# An antibody Fv against a DUF951 domain-containing protein

The target is a bacterial DUF951 domain-containing protein: MLPDLQMKDQLRLRKPHPCGSYEWTVIRLGADIGLECNGCKHKVMLTRRELMKRMKTNLSQKERENMNVPQVSEKDID

The starting Fv, with VH and VL each numbered sequentially: VH: QVQLQESGPGLVKPSQTLSLTCSFSGFSPPTFLSTDGWIRQPSGKGLEWLAHIYANGSTYYNPSLKSRLTISKDTSKNQVSLKITSVTAADTAVYFCARENLIRASFDSWGQGTLVTVSS VL: DIQMTQSTSSLSASVGDRVTITCRASQSVDIYLNWYQQKPGKAVKLLIYWASKLQSGVPSRFSGSGSGTDYTLTISSLQQEDFATYFCQQSYSTPYTFGQGTKLEIK

The predicted pose of the binder on its target:
Amino acid sequence: MLPDLQMKDQLRLRKPHPCGSYEWTVIRLGADIGLECNGCKHKVMLTRRELMKRMKTNLSQKERENMNVPQVSEKDID
Amino acid sequence: QVQLQESGPGLVKPSQTLSLTCSFSGFSPPTFLSTDGWIRQPSGKGLEWLAHIYANGSTYYNPSLKSRLTISKDTSKNQVSLKITSVTAADTAVYFCARENLIRASFDSWGQGTLVTVSS
Amino acid sequence: DIQMTQSTSSLSASVGDRVTITCRASQSVDIYLNWYQQKPGKAVKLLIYWASKLQSGVPSRFSGSGSGTDYTLTISSLQQEDFATYFCQQSYSTPYTFGQGTKLEIK
């Protein structure tokens, strides 16, 4: 499942788009997920199930998990 | 790691086309996880993003100047260029090239900037 | 377009002071808020990305916080080399936009 999916996340899919890019940018979050190909800027809408099937790695989430970065600014919690 | 350096004409007359070049050194192969772009700063004013270009040549422009801007790349020379047509005094600025890291959504490498003055 | 506002254009401080610079977005930019340092004649330097994440090679006295529309950059103990102009910038949507800048000057 994709619990940490966020706008602008960089995703690597298992198969390349015809333009040669494996990388896609999340441009819409909702019932379906909007993606834009980083190579040619082609846009698609996928269900979350279809995205889970096609996605190899969420590169942005990996970087967040490899770093000790708070999910919400602690200053705002006062 | 990668170093960026702007090159430009210094002085341009009104109504002419301003041409700028960004040269990259310290080898950094193109990726689909970065863009190269241009940002300018008029004297005593803030920074204005102008355009960026993806590794495969796809381009995005600031809508406020879109009809006057052309960004392009020459992979054989490892260069990215910007043209601004029909310049006026309002185009006088320091021009920076910069590389965006798409994962971090930030410009993590900048050139030192080049001043372009539009004057008769 | 998302407008970024830094309400303070100039701030005077002494070495050793704690300094806070604020930035407000006209709408939520999520975490996509960056801070940059600018010195005359030098390349602009990224300090903070994702609102609060410190860029590699940036001293730990720099920190960022905030979410949604309100963000801050803090320098915990000001050093001589920190006198510069600081810009926030949103990368949530194009056109990317910058705050007007806050110039940090010697008191």

Every structure and every effect on binding described here comes from computation, not from experiment.

## The VH loops

What happens when VH F32Y/S58K adds a hydroxyl to a ring in CDR-H1 and a positive charge to CDR-H2?

Result: The variant is predicted to bind far more weakly. In the starting design, VH F32 rests against target G20, S21, E23, N38 and G39 and makes a backbone hydrogen bond to N38. VH S58 hydrogen-bonds to the backbone of target G39 and touches target K41. The variant cannot be placed reliably on the target, and this step alone cannot apportion the loss. The parent sequence, meaning the best design so far, remains the starting one.

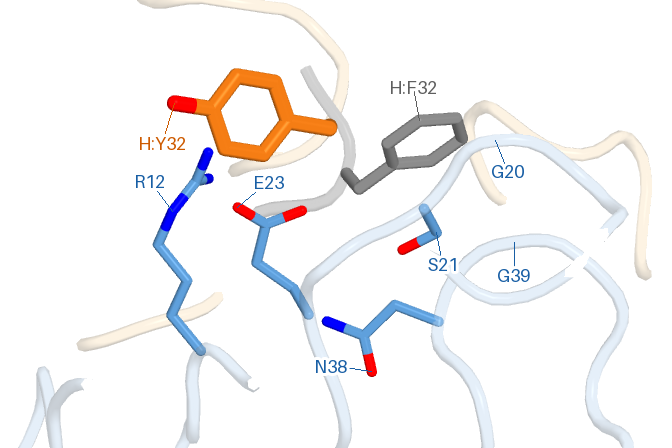
VH F32Y is overlaid on the parent's pose, with the old side chain in gray, the new one in orange and target R12, G20, S21, E23, N38 and G39 in blue. Throughout, dashed lines are the polar contacts of just the one model drawn; a bond that most other predictions lack is treated as absent in the text.

How does CDR-H3 respond to an aromatic side chain, with VH I103F?

Result: The modelled interaction gets much weaker, and the substitution is dropped. VH I103 nestles against Q10 on a target strand and L59, S60 and E63 on a target helix. No dependable structure emerges with phenylalanine, but a plausible reading is that its broad, rigid ring fits poorly in a space that suits branched isoleucine.

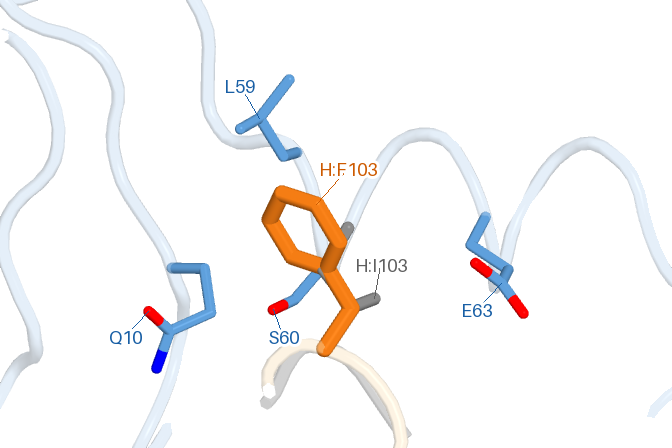
VH I103F is laid onto the parent's pose beside target Q10, L59, S60 and E63.

What about an acid at that position, paired with a framework substitution, in VH I103D/VL Y49L?

Result: Predicted binding is far weaker, so neither is kept. In the parent sequence, VL Y49 lies against target M67, while VH I103 spans strand and helix. The new contacts are uncertain. Aspartate would bring a negative charge near hydrophobic L59 and acidic E63 of the target, which is probably costly, although losing the VL ring may contribute.

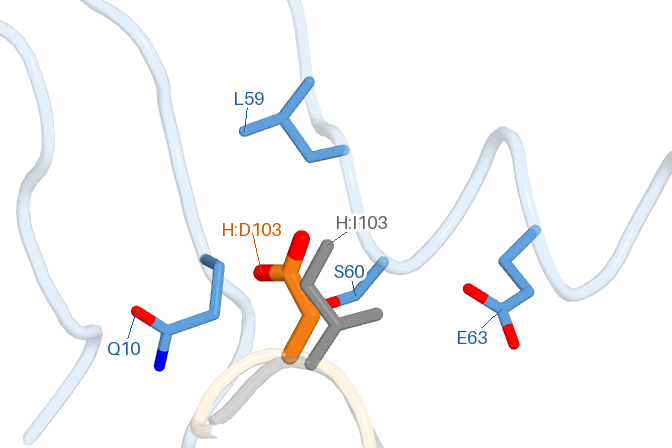
VH I103D is superimposed on the parent's pose among target Q10, L59, S60 and E63.

What follows when VH R104G removes the neighboring side chain?

Result: This design is expected to bind much more weakly, and arginine stays. VH R104 forms a salt bridge with target E63. The variant has no well-defined placement, but glycine cannot supply that charge pair and may also loosen the loop.

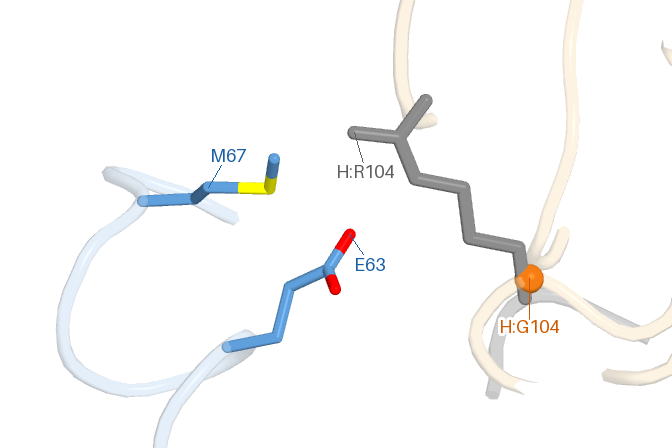
VH R104G is shown on the parent's pose with target E63 and M67.

And if the position holds a neutral polar group, as in VH R104N?

Result: The modelled interaction again weakens sharply, leaving the parent sequence unchanged. Asparagine can form hydrogen bonds, but it is short and uncharged. It presumably cannot replace the salt bridge to target E63, though its own contacts are unresolved.

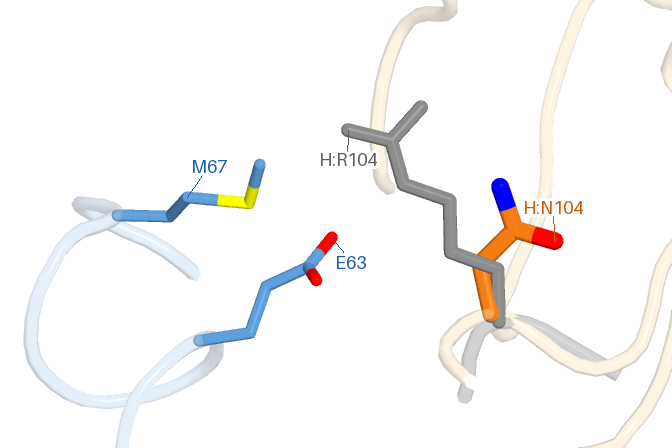
VH R104N is overlaid on the parent's pose near target E63 and M67.

Back in CDR-H1, what does VH F32Y do by itself?

Result: Predicted binding is about the same, and phenylalanine is retained. Tyrosine loses the contact with target G20 but still meets S21, E23, N38 and G39, with the backbone hydrogen bond to N38 intact. Since the hydroxyl is tolerated, VH S58K becomes the likelier cause of the loss in the first step.

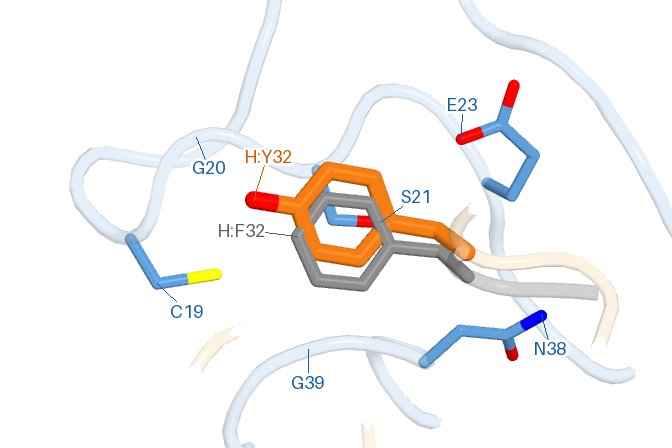
VH F32Y appears beside target C19, G20, S21, E23, N38 and G39.

How does CDR-H2 take the single substitution VH S58R?

Result: The variant is predicted to bind far more weakly and is set aside. Serine sits close enough to hydrogen-bond to the backbone of target G39 and touch K41. Arginine yields no trustworthy arrangement. Like lysine earlier, it would put a long, positive side chain beside target K41, so crowding and repulsion are both reasonable suspects.

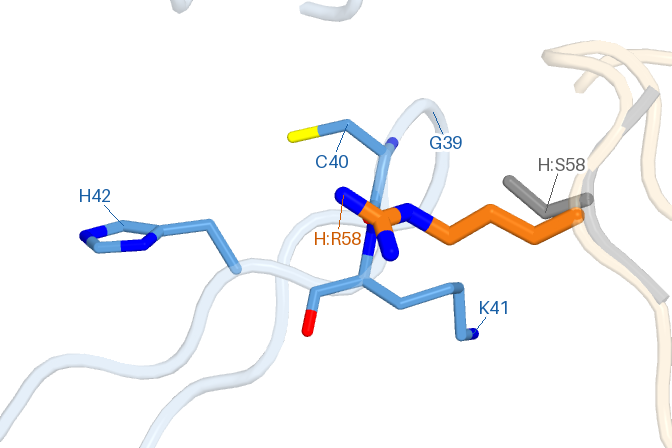
VH S58R is placed on the parent's pose next to target G39, C40, K41 and H42.

What does exchanging one positive residue for another do, in VH R104K?

Result: The computed interaction becomes much weaker, and the parent sequence stands. Lysine could in principle pair with target E63, yet the complex has no reliable geometry. Together with the glycine and asparagine variants, this suggests that the site depends on arginine's reach or its flat guanidinium group, beyond charge alone.

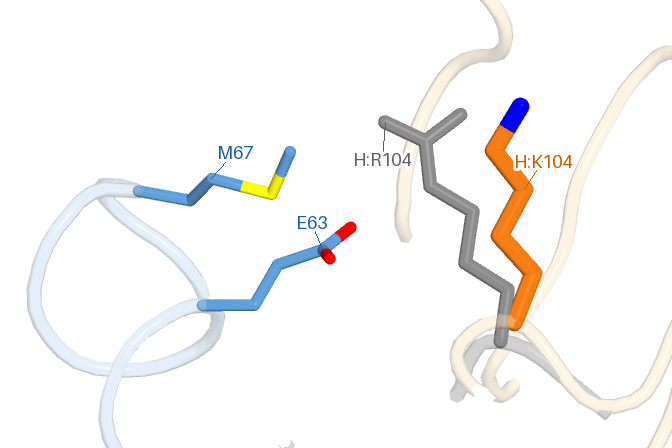
VH R104K is laid onto the parent's pose alongside target E63 and M67.

Where do a polar ring and an acid lead, in VH F32H/S58D?

Result: The modelled interaction gets weaker, and the pair is not carried forward. Histidine may cover the target patch around S21 and N38 less well than phenylalanine, and aspartate may disturb serine's hydrogen bond to target G39. With no credible structure and neither substitution tried alone, the cause stays open.

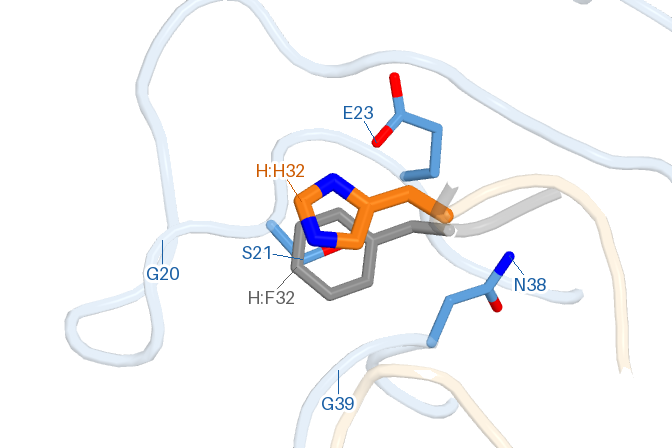
VH F32H is superimposed on the parent's pose with target G20, S21, E23, N38 and G39.

## The VL loops and neighboring CDR-H3

What happens when lysine in CDR-H3 comes with a CDR-L2 substitution, in VH R104K/VL S52T?

Result: Predicted binding is far weaker than for the parent sequence, and both are discarded. VL S52 has no consistent contact with the target, and the variant's contacts cannot be assigned. Replacing the arginine that pairs with target E63 is probably explanation enough, since that substitution alone also causes a large loss.

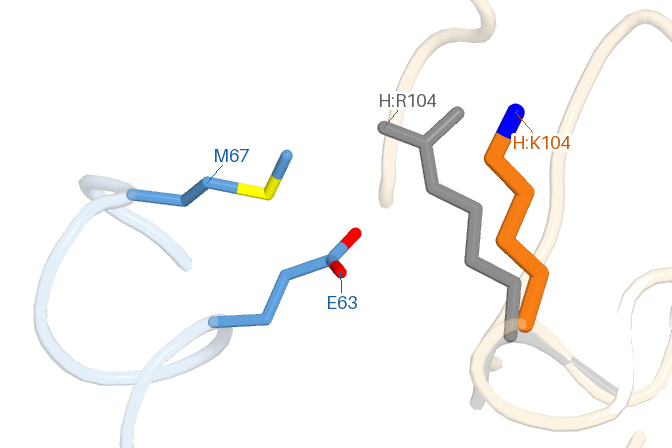
VH R104K from this paired variant is overlaid on the parent's pose near target E63 and M67.

How does a smaller ring fare in CDR-L1, with VL Y32H?

Result: The modelled interaction is essentially unchanged, and tyrosine stays. VL Y32 hydrogen-bonds to the backbone of target M7 and leans on M7 and K8, whereas histidine only grazes target Q6. VH Y54 also stops packing against target K41. The contacts do not explain why these losses cost so little.

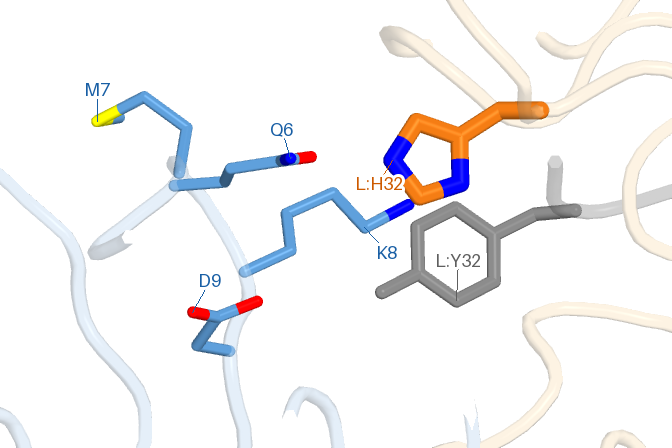
VL Y32H is shown with target Q6, M7, K8 and D9.

What comes of trading a charge for a hydrophobic side chain in CDR-L2, with VL K53I?

Result: The design is predicted to bind more tightly and becomes the parent sequence. Both lysine and isoleucine lie against target M67, and a nonpolar side chain is plausibly the better neighbor for methionine. The gain comes even though VH Y54 loses its packing against target K41 and VH S58 loses its hydrogen bond to target G39.

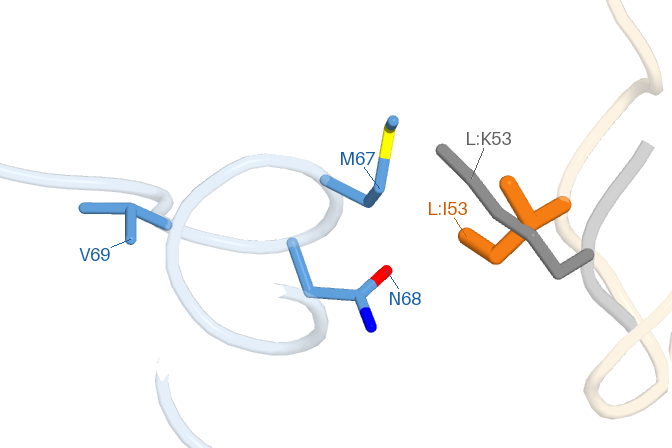
VL K53I appears next to target M67, N68 and V69.

## CDR-H2 and the loops around target N38 and K8

With VL I53 in place, what is the effect of VH Y60L?

Result: The modelled interaction gets stronger, and leucine joins the parent sequence. Tyrosine presses against target K41, while leucine only brushes it. Meanwhile, VH S58 regains its hydrogen bond to the backbone of target G39. Removing the bulky ring may let CDR-H2 settle more comfortably against this target loop.

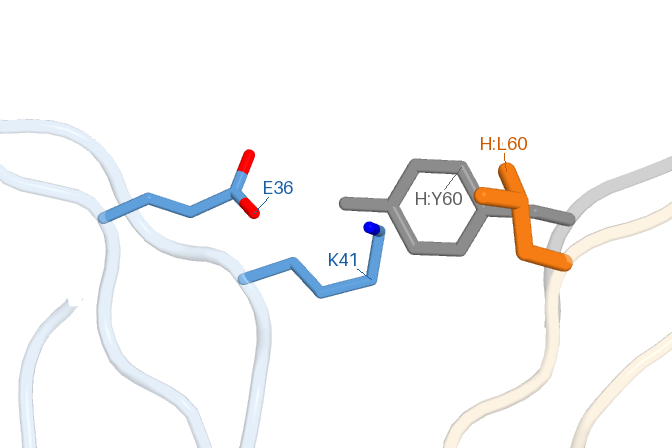
VH Y60L is drawn with target E36 and K41.

What does VL Y32F do, keeping the ring and removing its hydroxyl?

Result: This variant is expected to bind more weakly and is not adopted. Phenylalanine still touches target K8 but loses both the hydrogen bond and the packing at target M7. That bond cannot be the whole story, because histidine also lacks it and is tolerated in an earlier parent sequence. The position may prefer a ring with some polarity.

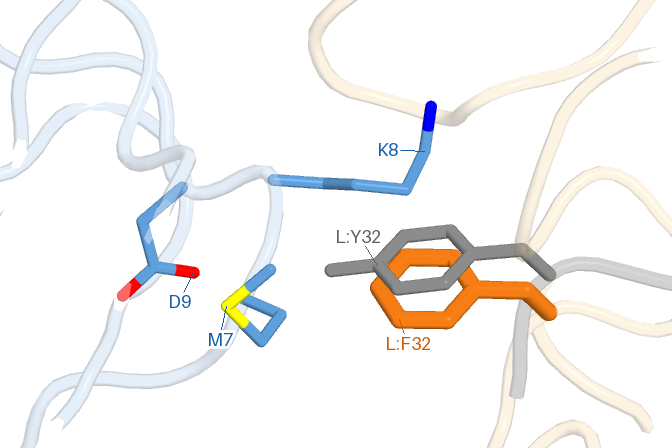
VL Y32F is shown beside target M7, K8 and D9.

What about an acid in CDR-H2 together with a ring substitution in CDR-L3, in VH L60D/VL Y92F?

Result: Predicted binding tightens, and both substitutions enter the parent sequence. Where leucine hardly reaches target K41, VH D60 forms a salt bridge with it. VL residue 92 only skims target M7 and K8, whether as tyrosine or phenylalanine. The new charge pair is the more plausible source of the gain, but no variant separates the two substitutions.

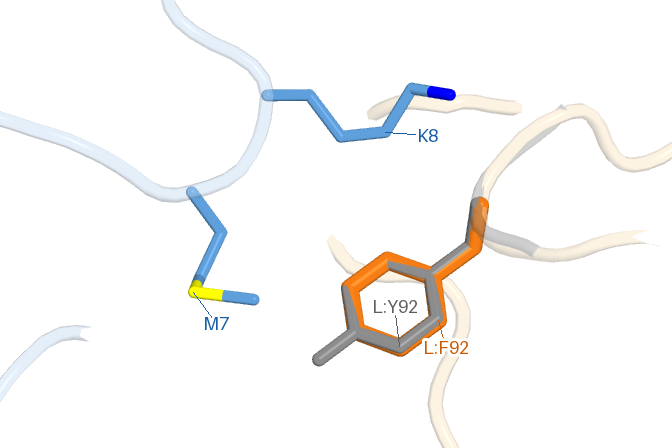
VL Y92F is drawn near target M7 and K8.

How does an aliphatic side chain compare with the CDR-H1 ring, in VH F32L?

Result: The computed interaction weakens, so phenylalanine remains. Leucine keeps the contacts with target S21, N38 and G39 and the backbone hydrogen bond to N38, but no longer reaches G20 or E23. Tyrosine also gives up G20 at no evident cost, which points to E23, or broad aromatic coverage generally, as what matters.

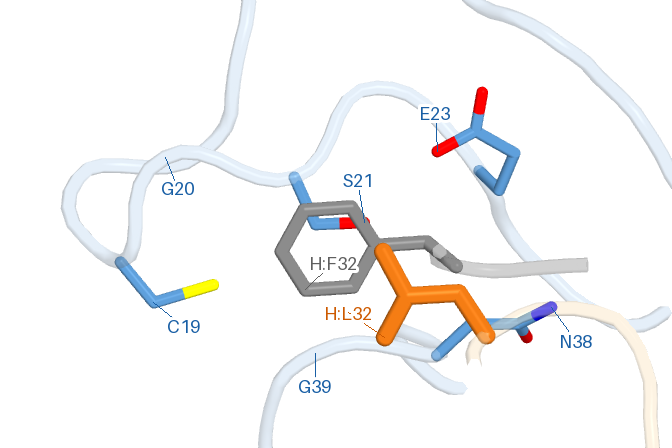
VH F32L appears among target C19, G20, S21, E23, N38 and G39.

How does VL Y32F behave now that VH D60 and VL F92 are present?

Result: It is again predicted to bind more weakly, and tyrosine is kept. As before, the ring stays against target K8 while the hydrogen bond and packing at target M7 disappear. The same pattern in two parent sequences suggests a local preference.

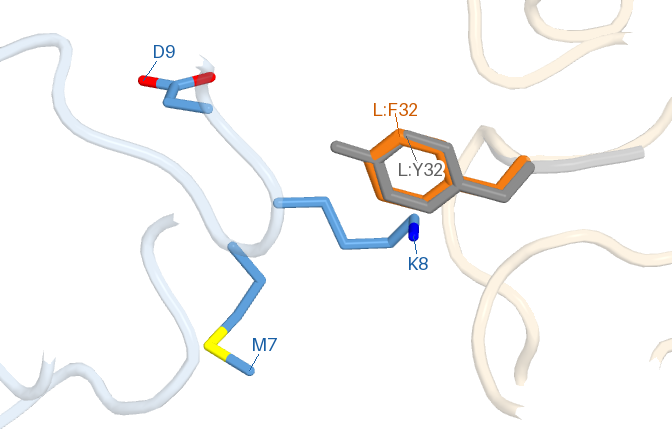
VL Y32F is shown in this background with target M7, K8 and D9.

## The whole interface

The best design of the series carries VH Y60D and VL K53I/Y92F, and it is predicted to bind far more tightly than the starting Fv.

Its sequence: VH: QVQLQESGPGLVKPSQTLSLTCSFSGFSPPTFLSTDGWIRQPSGKGLEWLAHIYANGSTDYNPSLKSRLTISKDTSKNQVSLKITSVTAADTAVYFCARENLIRASFDSWGQGTLVTVSS VL: DIQMTQSTSSLSASVGDRVTITCRASQSVDIYLNWYQQKPGKAVKLLIYWASILQSGVPSRFSGSGSGTDYTLTISSLQQEDFATYFCQQSFSTPYTFGQGTKLEIK

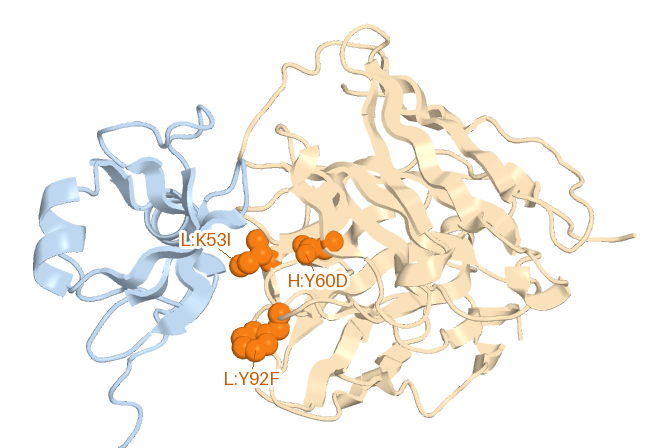
The final complex is shown with the target in pale blue, the binder in pale orange and the side chains that differ from the start as orange spheres.

So what does this target want from a binder? At the target helix, the predictions most strongly favor branched, hydrophobic VH I103 against L59, E63 and nearby Q10, with VH R104 paired to E63. They also favor nonpolar VL I53, which in the final complex joins VL W50 against target V69.

Around target N38 to K41, they favor a large aromatic ring at VH 32, a small serine at VH 58 and something less bulky than tyrosine at VH 60. Aspartate does best there, though it is tried only alongside VL F92. Near target M7 and K8, they favor a polar ring at VL 32, with tyrosine and histidine performing similarly.

The predictions argue against a bulky ring or an acid at VH 103, against replacing VH R104 even with lysine, and against long positive side chains at VH 58 beside target K41. Less strongly, they disfavor leucine at VH 32 and phenylalanine at VL 32.